Side-chain swaps in a minibinder for a Myxococcales ferredoxin domain

Target, a 2Fe-2S ferredoxin-type domain-containing protein from Myxococcales: MPEITFESSDGSQKKTVNAPEGGALADLCDDHAAPIPFSCRSASCATCHIEVIEGADALLPPEEEELDVLDAVCSKPPKYRLACCAKLRAGAGKVIVRAQNEY

Starting design, a 93-residue helical minibinder: SFRRRFERILRRLRVSEKHREEMEELLERLRRELSEELMEEIVDLMEFIAEEGEREHREIRRRMKKIMKNGLPPELRKMIVKLFDIIFHYLNQ

Predicted structure:
């Protein structure tokens, strides 16, 4: 099943979304009230920093701006991403991501 | 002084008391660990963001990258990022 689960940083909140067409994680989070915090939405901060628990290969590779922010927080793709920059491939298998921050 | 400039930033962004205390602690720890030149770059960028907001993302990213290229240990880099995460939180309210 092409689904993605978003988990809050402490694991207390989870939202699972069926996303057969894929799409930007920020849009999926907005549309479904997923528990991932956002601020700048432009790779200028690390608020939306996530760990990819499962299914990292289902996310399109990061571009340079995302890589710069991940390096600043000592994180490496594909295990760590910025949710505001990440896009889910269409027809992807199961994906699980967890926020590294809270509001 | 850095403290006065910092207080002006917090006031402009209407930062809550909880986050103010956290940011003050981070700033003091960074002040003890970083050169005065690097602290100036950090505070100057905070002022720039507070004044210009989201309009200058490309310049903000460039200046942050320059700050991070100073061979800083992970602990200090994360503290710097935390300061800016908080600033962006209040900027986008």
């Amino acid at each position: 099943m092409p689904e993605i689960t978003f988990e809050s940083s402490d694991g207390s909140q989870k939202k699972t979304v069926n996303a057969p067409e894929g799409g930007a994680l920020a849009d999926l989070c907005d549309d479904h009230a997923a528990p991932i915090p956002f601020s700048c939405r432009s790779a200028s901060c690390a608020t939306c920093h996530i760990e990819v628990i499962e299914g990292a290969d289902a996310l399109l590779p990061p571009e340079e701006e995302e890589l710069d922010v991940l390096d600043a927080v000592c994180s490496k793709p594909p295990k760590y991403r910025l949710a505001c920059c990440a896009k889910l491939r269409a027809g992807a298998g199961k994906v699980i991501v967890r926020a590294q921050n809270e509001y | 002084s850095f403290r006065r400039r910092f207080e002006r930033i917090l006031r402009r962004l209407r930062v809550s008391e909880k986050h103010r205390e956290e940011m003050e602690e981070l700033l003091e720890r960074l002040r003890r660990e970083l050169s005065e030149e690097l602290m100036e770059e950090i505070v100057d960028l905070m002022e720039f963001i507070a004044e210009e907001g989201e309009r200058e993302h490309r310049e903000i990213r460039r200046r942050m990258k320059k700050i991070m290229k100073n061979g800083l240990p992970p602990e200090l880099r994360k503290m710097i990022v935390k300061l800016f995460d908080i600033i962006f939180h209040y900027l986008n309210q």

The site comprised a target loop running from S39 to T47, a helical stretch from E65 to V73 followed by C74, and the terminal E102 and Y103. The binder faced it with its fourth and fifth helices. All structures and outcomes were computed rather than measured, with each effect judged by comparing predicted interfaces.

The first step combined H57N, V81W and F88Q in the binder. H57 had hydrogen-bonded to target S42, V81 had rested on A72 and V73, and F88 had covered C40, S44 and C45. The variant ranked far lower than the start and had no reliable pose. Crowding by tryptophan or loss of nonpolar cover could have been responsible, but the swaps were not separated.

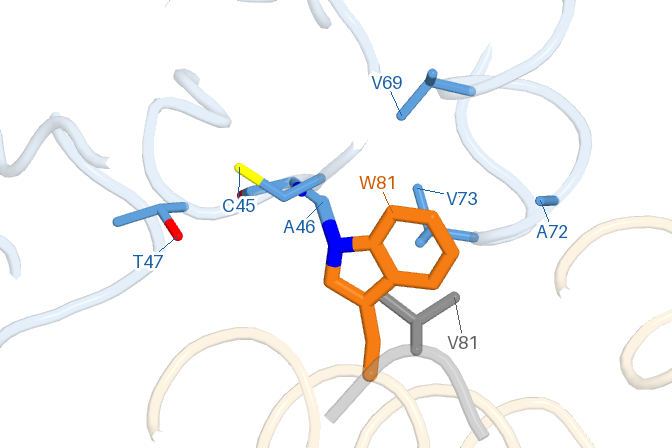
V81W near target A46, A72 and V73, with the old side chain gray, the new one orange and target residues blue. Here and below, any dashes link polar atoms that lie close in one sampled model; the discussion ignores those that don't recur across predictions.

The next step made E17R, N70H and F88M. Of the old residues, only F88 had steadily touched the target, at its loop. Predicted affinity rose, and this design became the current lead, carrying all three swaps forward. M88 kept the contacts with C40, S44 and C45, while binder H57 gained one with C40 and N92 lost its hydrogen bond to the S39 backbone. Flexible methionine may suit the loop, though its contribution was not isolated.

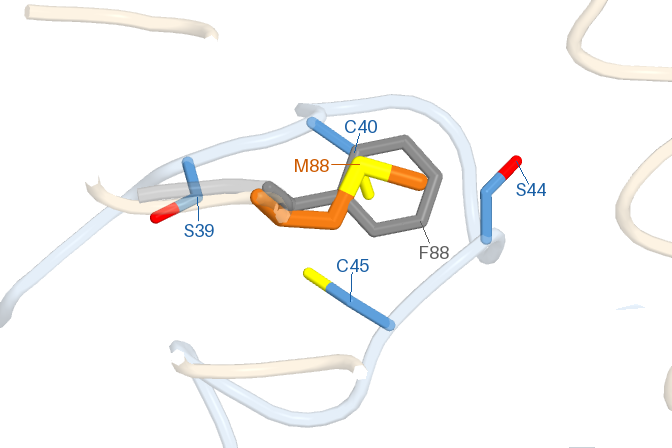
F88M beside target S39, C40, S44 and C45.

R77E and K78R followed on the fifth helix. R77 had grazed target D71, A72 and C74, and K78 had leaned on V73 and C74. The pair was predicted to destabilize the complex greatly, leaving its arrangement uncertain. Glutamate near the acidic D71 may have been repelled, although K78R could also have contributed.

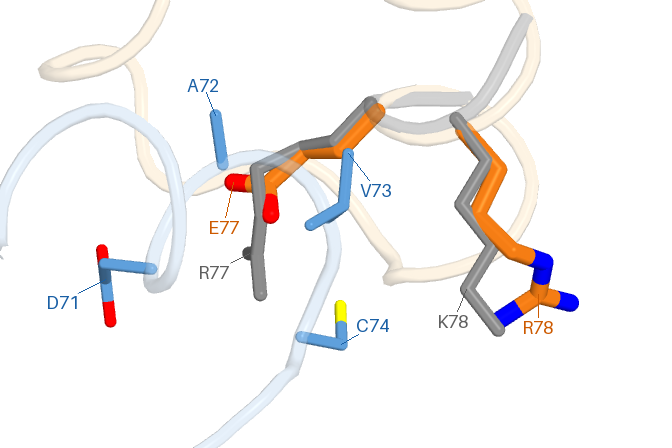
K78R and R77E near target D71, V73 and C74, laid onto the earlier design's pose.

K65R and P74V were then tried together. Binder K65 had formed salt bridges with target E64 and D68, and P74 had sat against C74. The modelled interaction became much weaker, with no dependable placement. Arginine preserved the charge, so its different shape or the loss of proline's backbone constraint was a likelier cause.

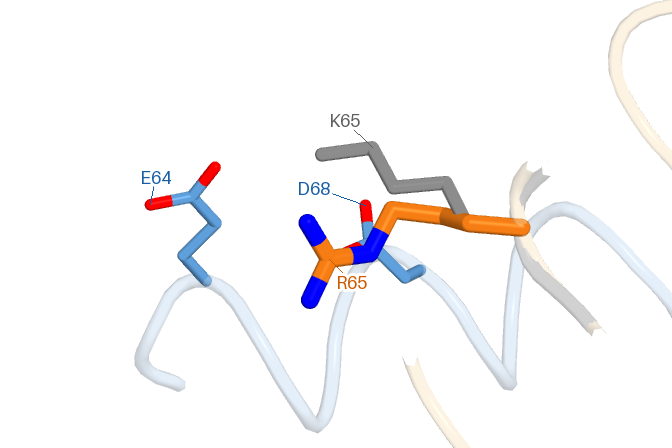
K65R near target E64 and D68, laid onto the earlier design's pose.

E28D and K69E changed binder residues that had made no steady target contact. This variant was predicted to bind more tightly and became the current lead, with both swaps retained. Neither new residue engaged the target, and binder H57 lost its contact with C40, so the contacts did not explain the gain.

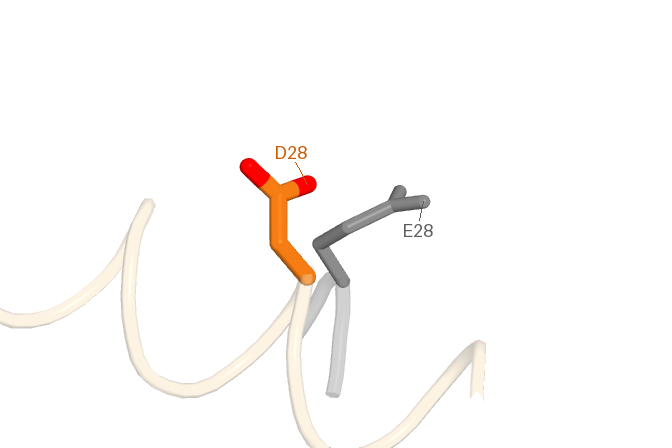
E28D, with no target residue close enough to be drawn.

H89E replaced a binder histidine that had lain against target Y103. Predicted affinity fell sharply, and no trustworthy pose emerged. The histidine ring probably offered tyrosine a better surface than a carboxylate could, particularly next to the acidic E102.

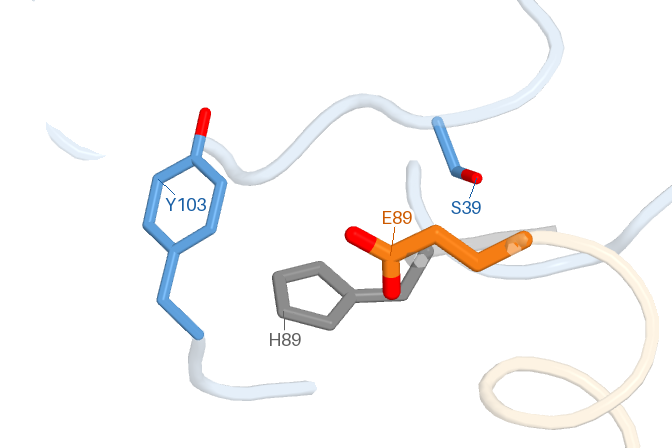
H89E near target S39 and Y103.

F2Y added a hydroxyl group in the binder's first helix, where phenylalanine had made no lasting target contact. The swap was predicted to stabilize the complex and was carried forward in the current lead. Y2 also stayed off the target, but binder H57 gave up its hydrogen bond to S42 and settled against S44, while R61 gained a hydrogen bond to the A43 backbone and a contact with V69. The effect was presumably indirect, perhaps a shift in helix packing.

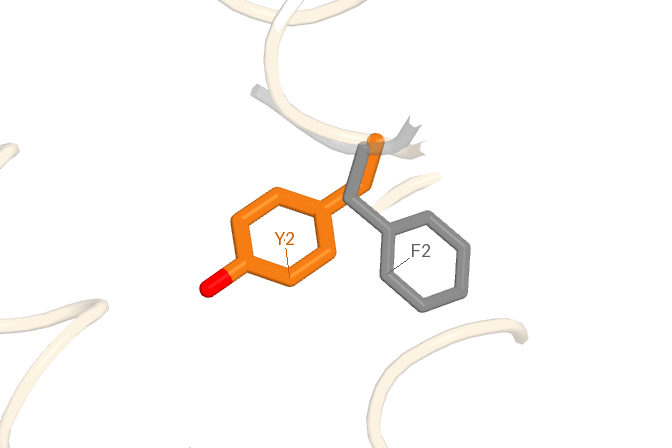
F2Y, with no target residue near enough to be shown.

The following step paired R77Q with M88L. In the current lead, R77 formed a salt bridge and a backbone hydrogen bond with target D71 and touched C74, while M88 covered S39, C40, S44 and C45. The variant ranked far lower and could not be placed with confidence. Glutamine could not supply the salt bridge, and branched leucine may have fitted the loop poorly; either might have mattered.

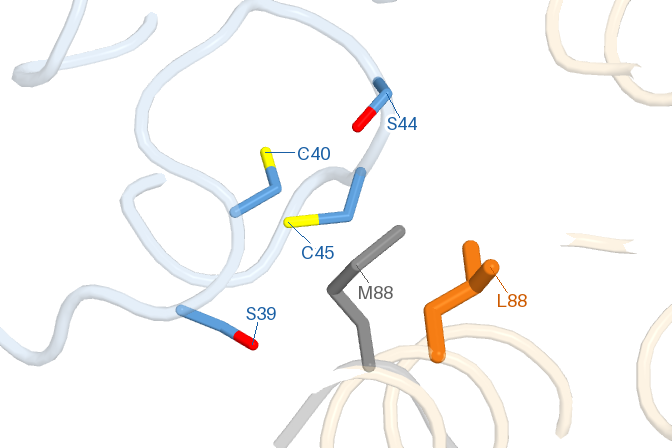
M88L beside target S39, C40, S44 and C45.

S35D, in a binder loop, came with A50V in the third helix. Neither old residue had steadily met the target. The modelled interaction grew weaker. The new residues also stayed clear, but binder H57 returned from S44 to its S42 hydrogen bond, R61 lost its hold on A43 and V69, and K78 picked up C74. This suggested an indirect disturbance of the fourth helix.

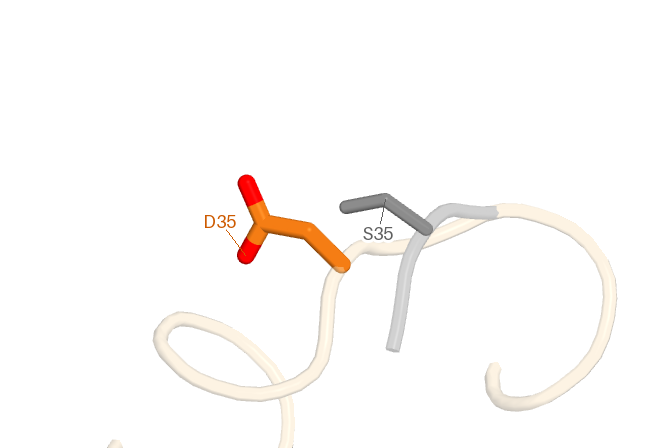
S35D, with no target residue within drawing range.

R61E and K78L came next. Binder R61 had hydrogen-bonded to the backbone of target S42 and A43 and lain against A43, E65 and V69, whereas K78 had only brushed V73. The design was predicted to bind far more weakly, without a credible pose. Glutamate cannot donate hydrogen bonds to backbone carbonyls and would have faced the like-charged E65, though K78L may have shared the blame.

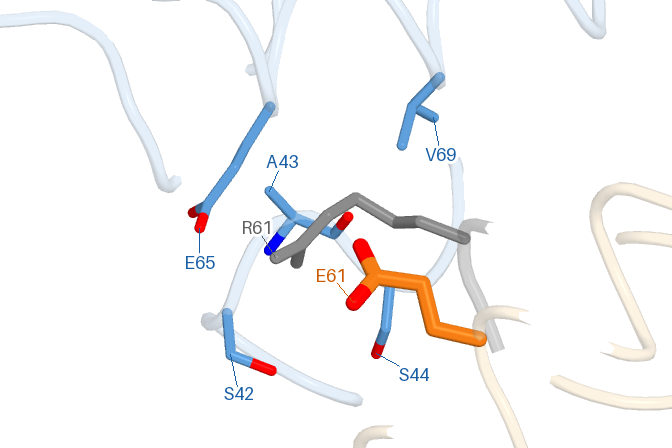
R61E near target S42, A43, E65 and V69.

P74W changed only the binder proline that touched target C74. It was predicted to destabilize the complex severely, and the binder's position was unresolved. Together with the earlier valine variant, this suggested a need for proline's compact ring or its shaping of the fifth helix.

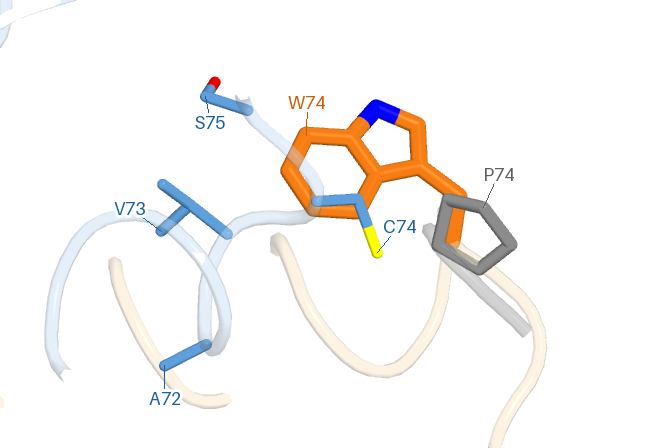
P74W near target A72, V73 and C74, laid onto the earlier design's pose.

Another step combined R61L, R77L and N92D. The arginines had gripped the target at S42 and A43 and at D71, respectively, and N92 had touched S39. Predicted affinity dropped steeply, with no convincing arrangement. Leucines could make none of the arginines' polar bonds, a plausible cause, although the added aspartate was not tested separately.

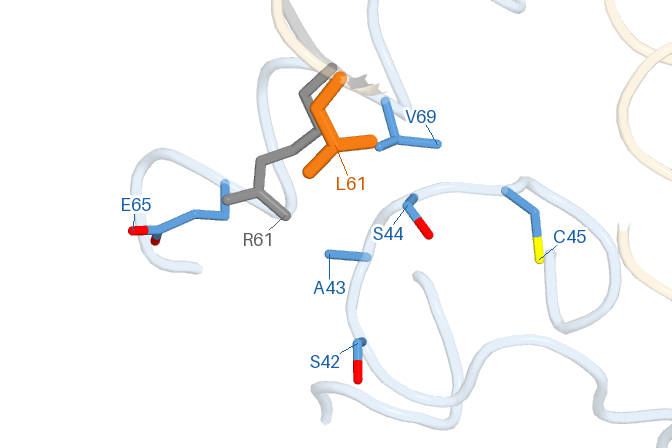
R61L near target S42, A43, E65 and V69, laid onto the earlier design's pose.

K78A shortened a binder lysine that had made only glancing contact with target V73. The variant ranked far lower. A78 made no steady contact, binder H57 moved from S44 back to S42, and R61 lost its hydrogen bond to A43. The lysine's own contact hardly explained so large an effect; it may have helped position the binder.

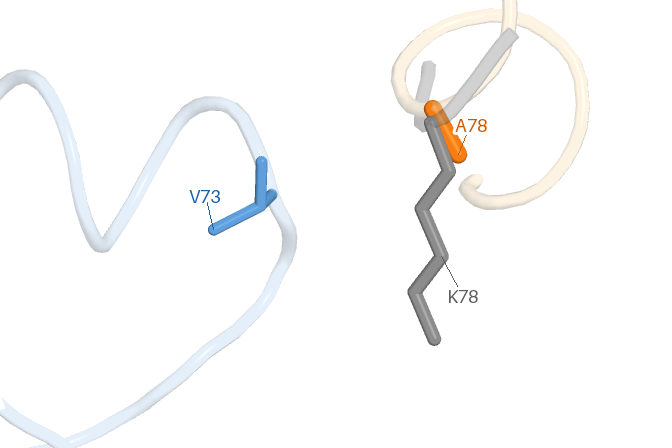
K78A beside target V73.

R77M removed the binder arginine that had paired with target D71 and touched C74. This design was predicted to bind more weakly. M77 rested on A72 and binder M68 reached D71, while H57 traded its S44 hydrogen bond for one to S42 and R61 let go of A43 and V69. Nonpolar contact apparently could not replace the salt bridge, consistent with the other swaps at this position.

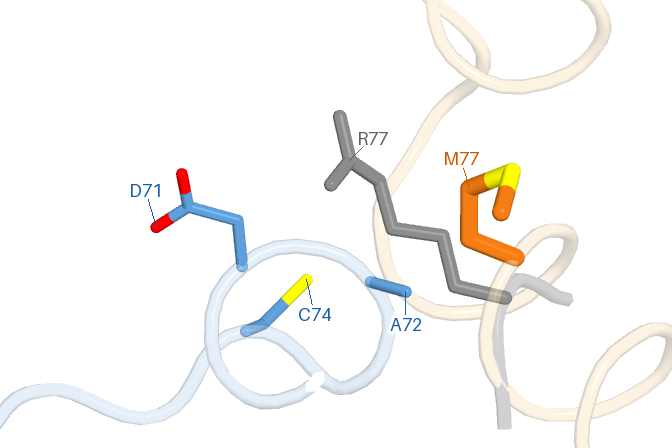
R77M near target D71, A72 and C74.

D85L replaced a binder aspartate that had touched target A46 and hydrogen-bonded to its backbone. The modelled interaction weakened greatly. L85 lay against T47 instead. Binder H19 gained a hydrogen bond to Y103, and N92 and the M88 backbone gained bonds to S39, although M88 lost its packing there. These additions seemingly did not make up for the carboxylate, which is well suited to accepting a backbone amide's hydrogen bond.

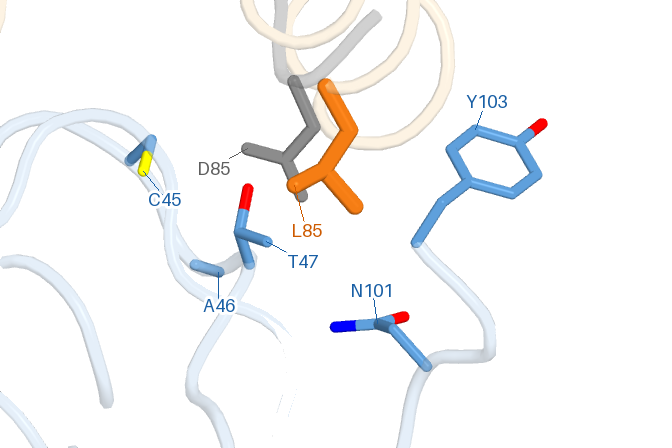
D85L near target C45, A46 and T47.

D85F, I86F and M88N were made together. Binder D85 had bonded to target A46, I86 had skimmed Y103, and M88 had covered the loop around C40 and C45. Predicted affinity fell heavily, and no reliable pose was found. Losing the aspartate probably hurt again, but added bulk and a short polar residue at 88 could also have contributed.

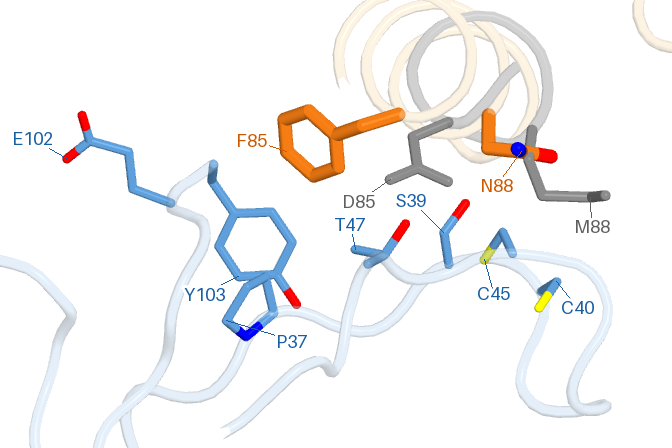
D85F and M88N near target S39, C40, C45, T47 and Y103.

The best design overall was the lead reached with F2Y, which also carried E17R, E28D, K69E, N70H and F88M. It ranked far higher than the start, and its interface was predicted with confidence.

Final design: SYRRRFERILRRLRVSRKHREEMEELLDRLRRELSEELMEEIVDLMEFIAEEGEREHREIRRRMKKIMEHGLPPELRKMIVKLFDIIMHYLNQ

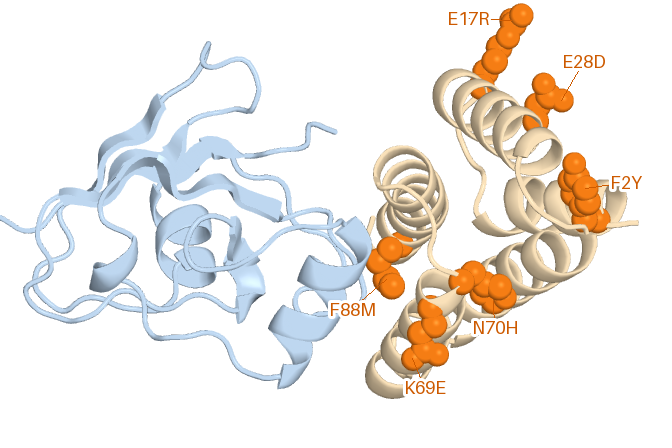
The whole final complex, with the target pale blue, the binder pale orange and side chains that differ from the start as orange spheres.

For this target, the predictions favored polar anchors around a nonpolar patch. Single swaps supported binder D85 at the A46 backbone, positively charged R77 at D71, the H89 ring against Y103, P74 against C74, and lysine at 78 despite its slight contact. Less direct evidence favored hydrogen-bond donor R61 at the S42 and A43 backbone, H57 at S44, and K65 opposite D68. Nonpolar M64, M68 and V81 covered target A72, with V81 also reaching V73, and methionine or phenylalanine at 88 covered C40 and C45.

The predictions disfavored nonpolar replacements for the charged anchors, tryptophan at 74, and glutamate at 89 and probably at 61 and 77. They also favored attention to positions away from the interface, since tyrosine at 2 improved the modelled interaction without steadily touching the target.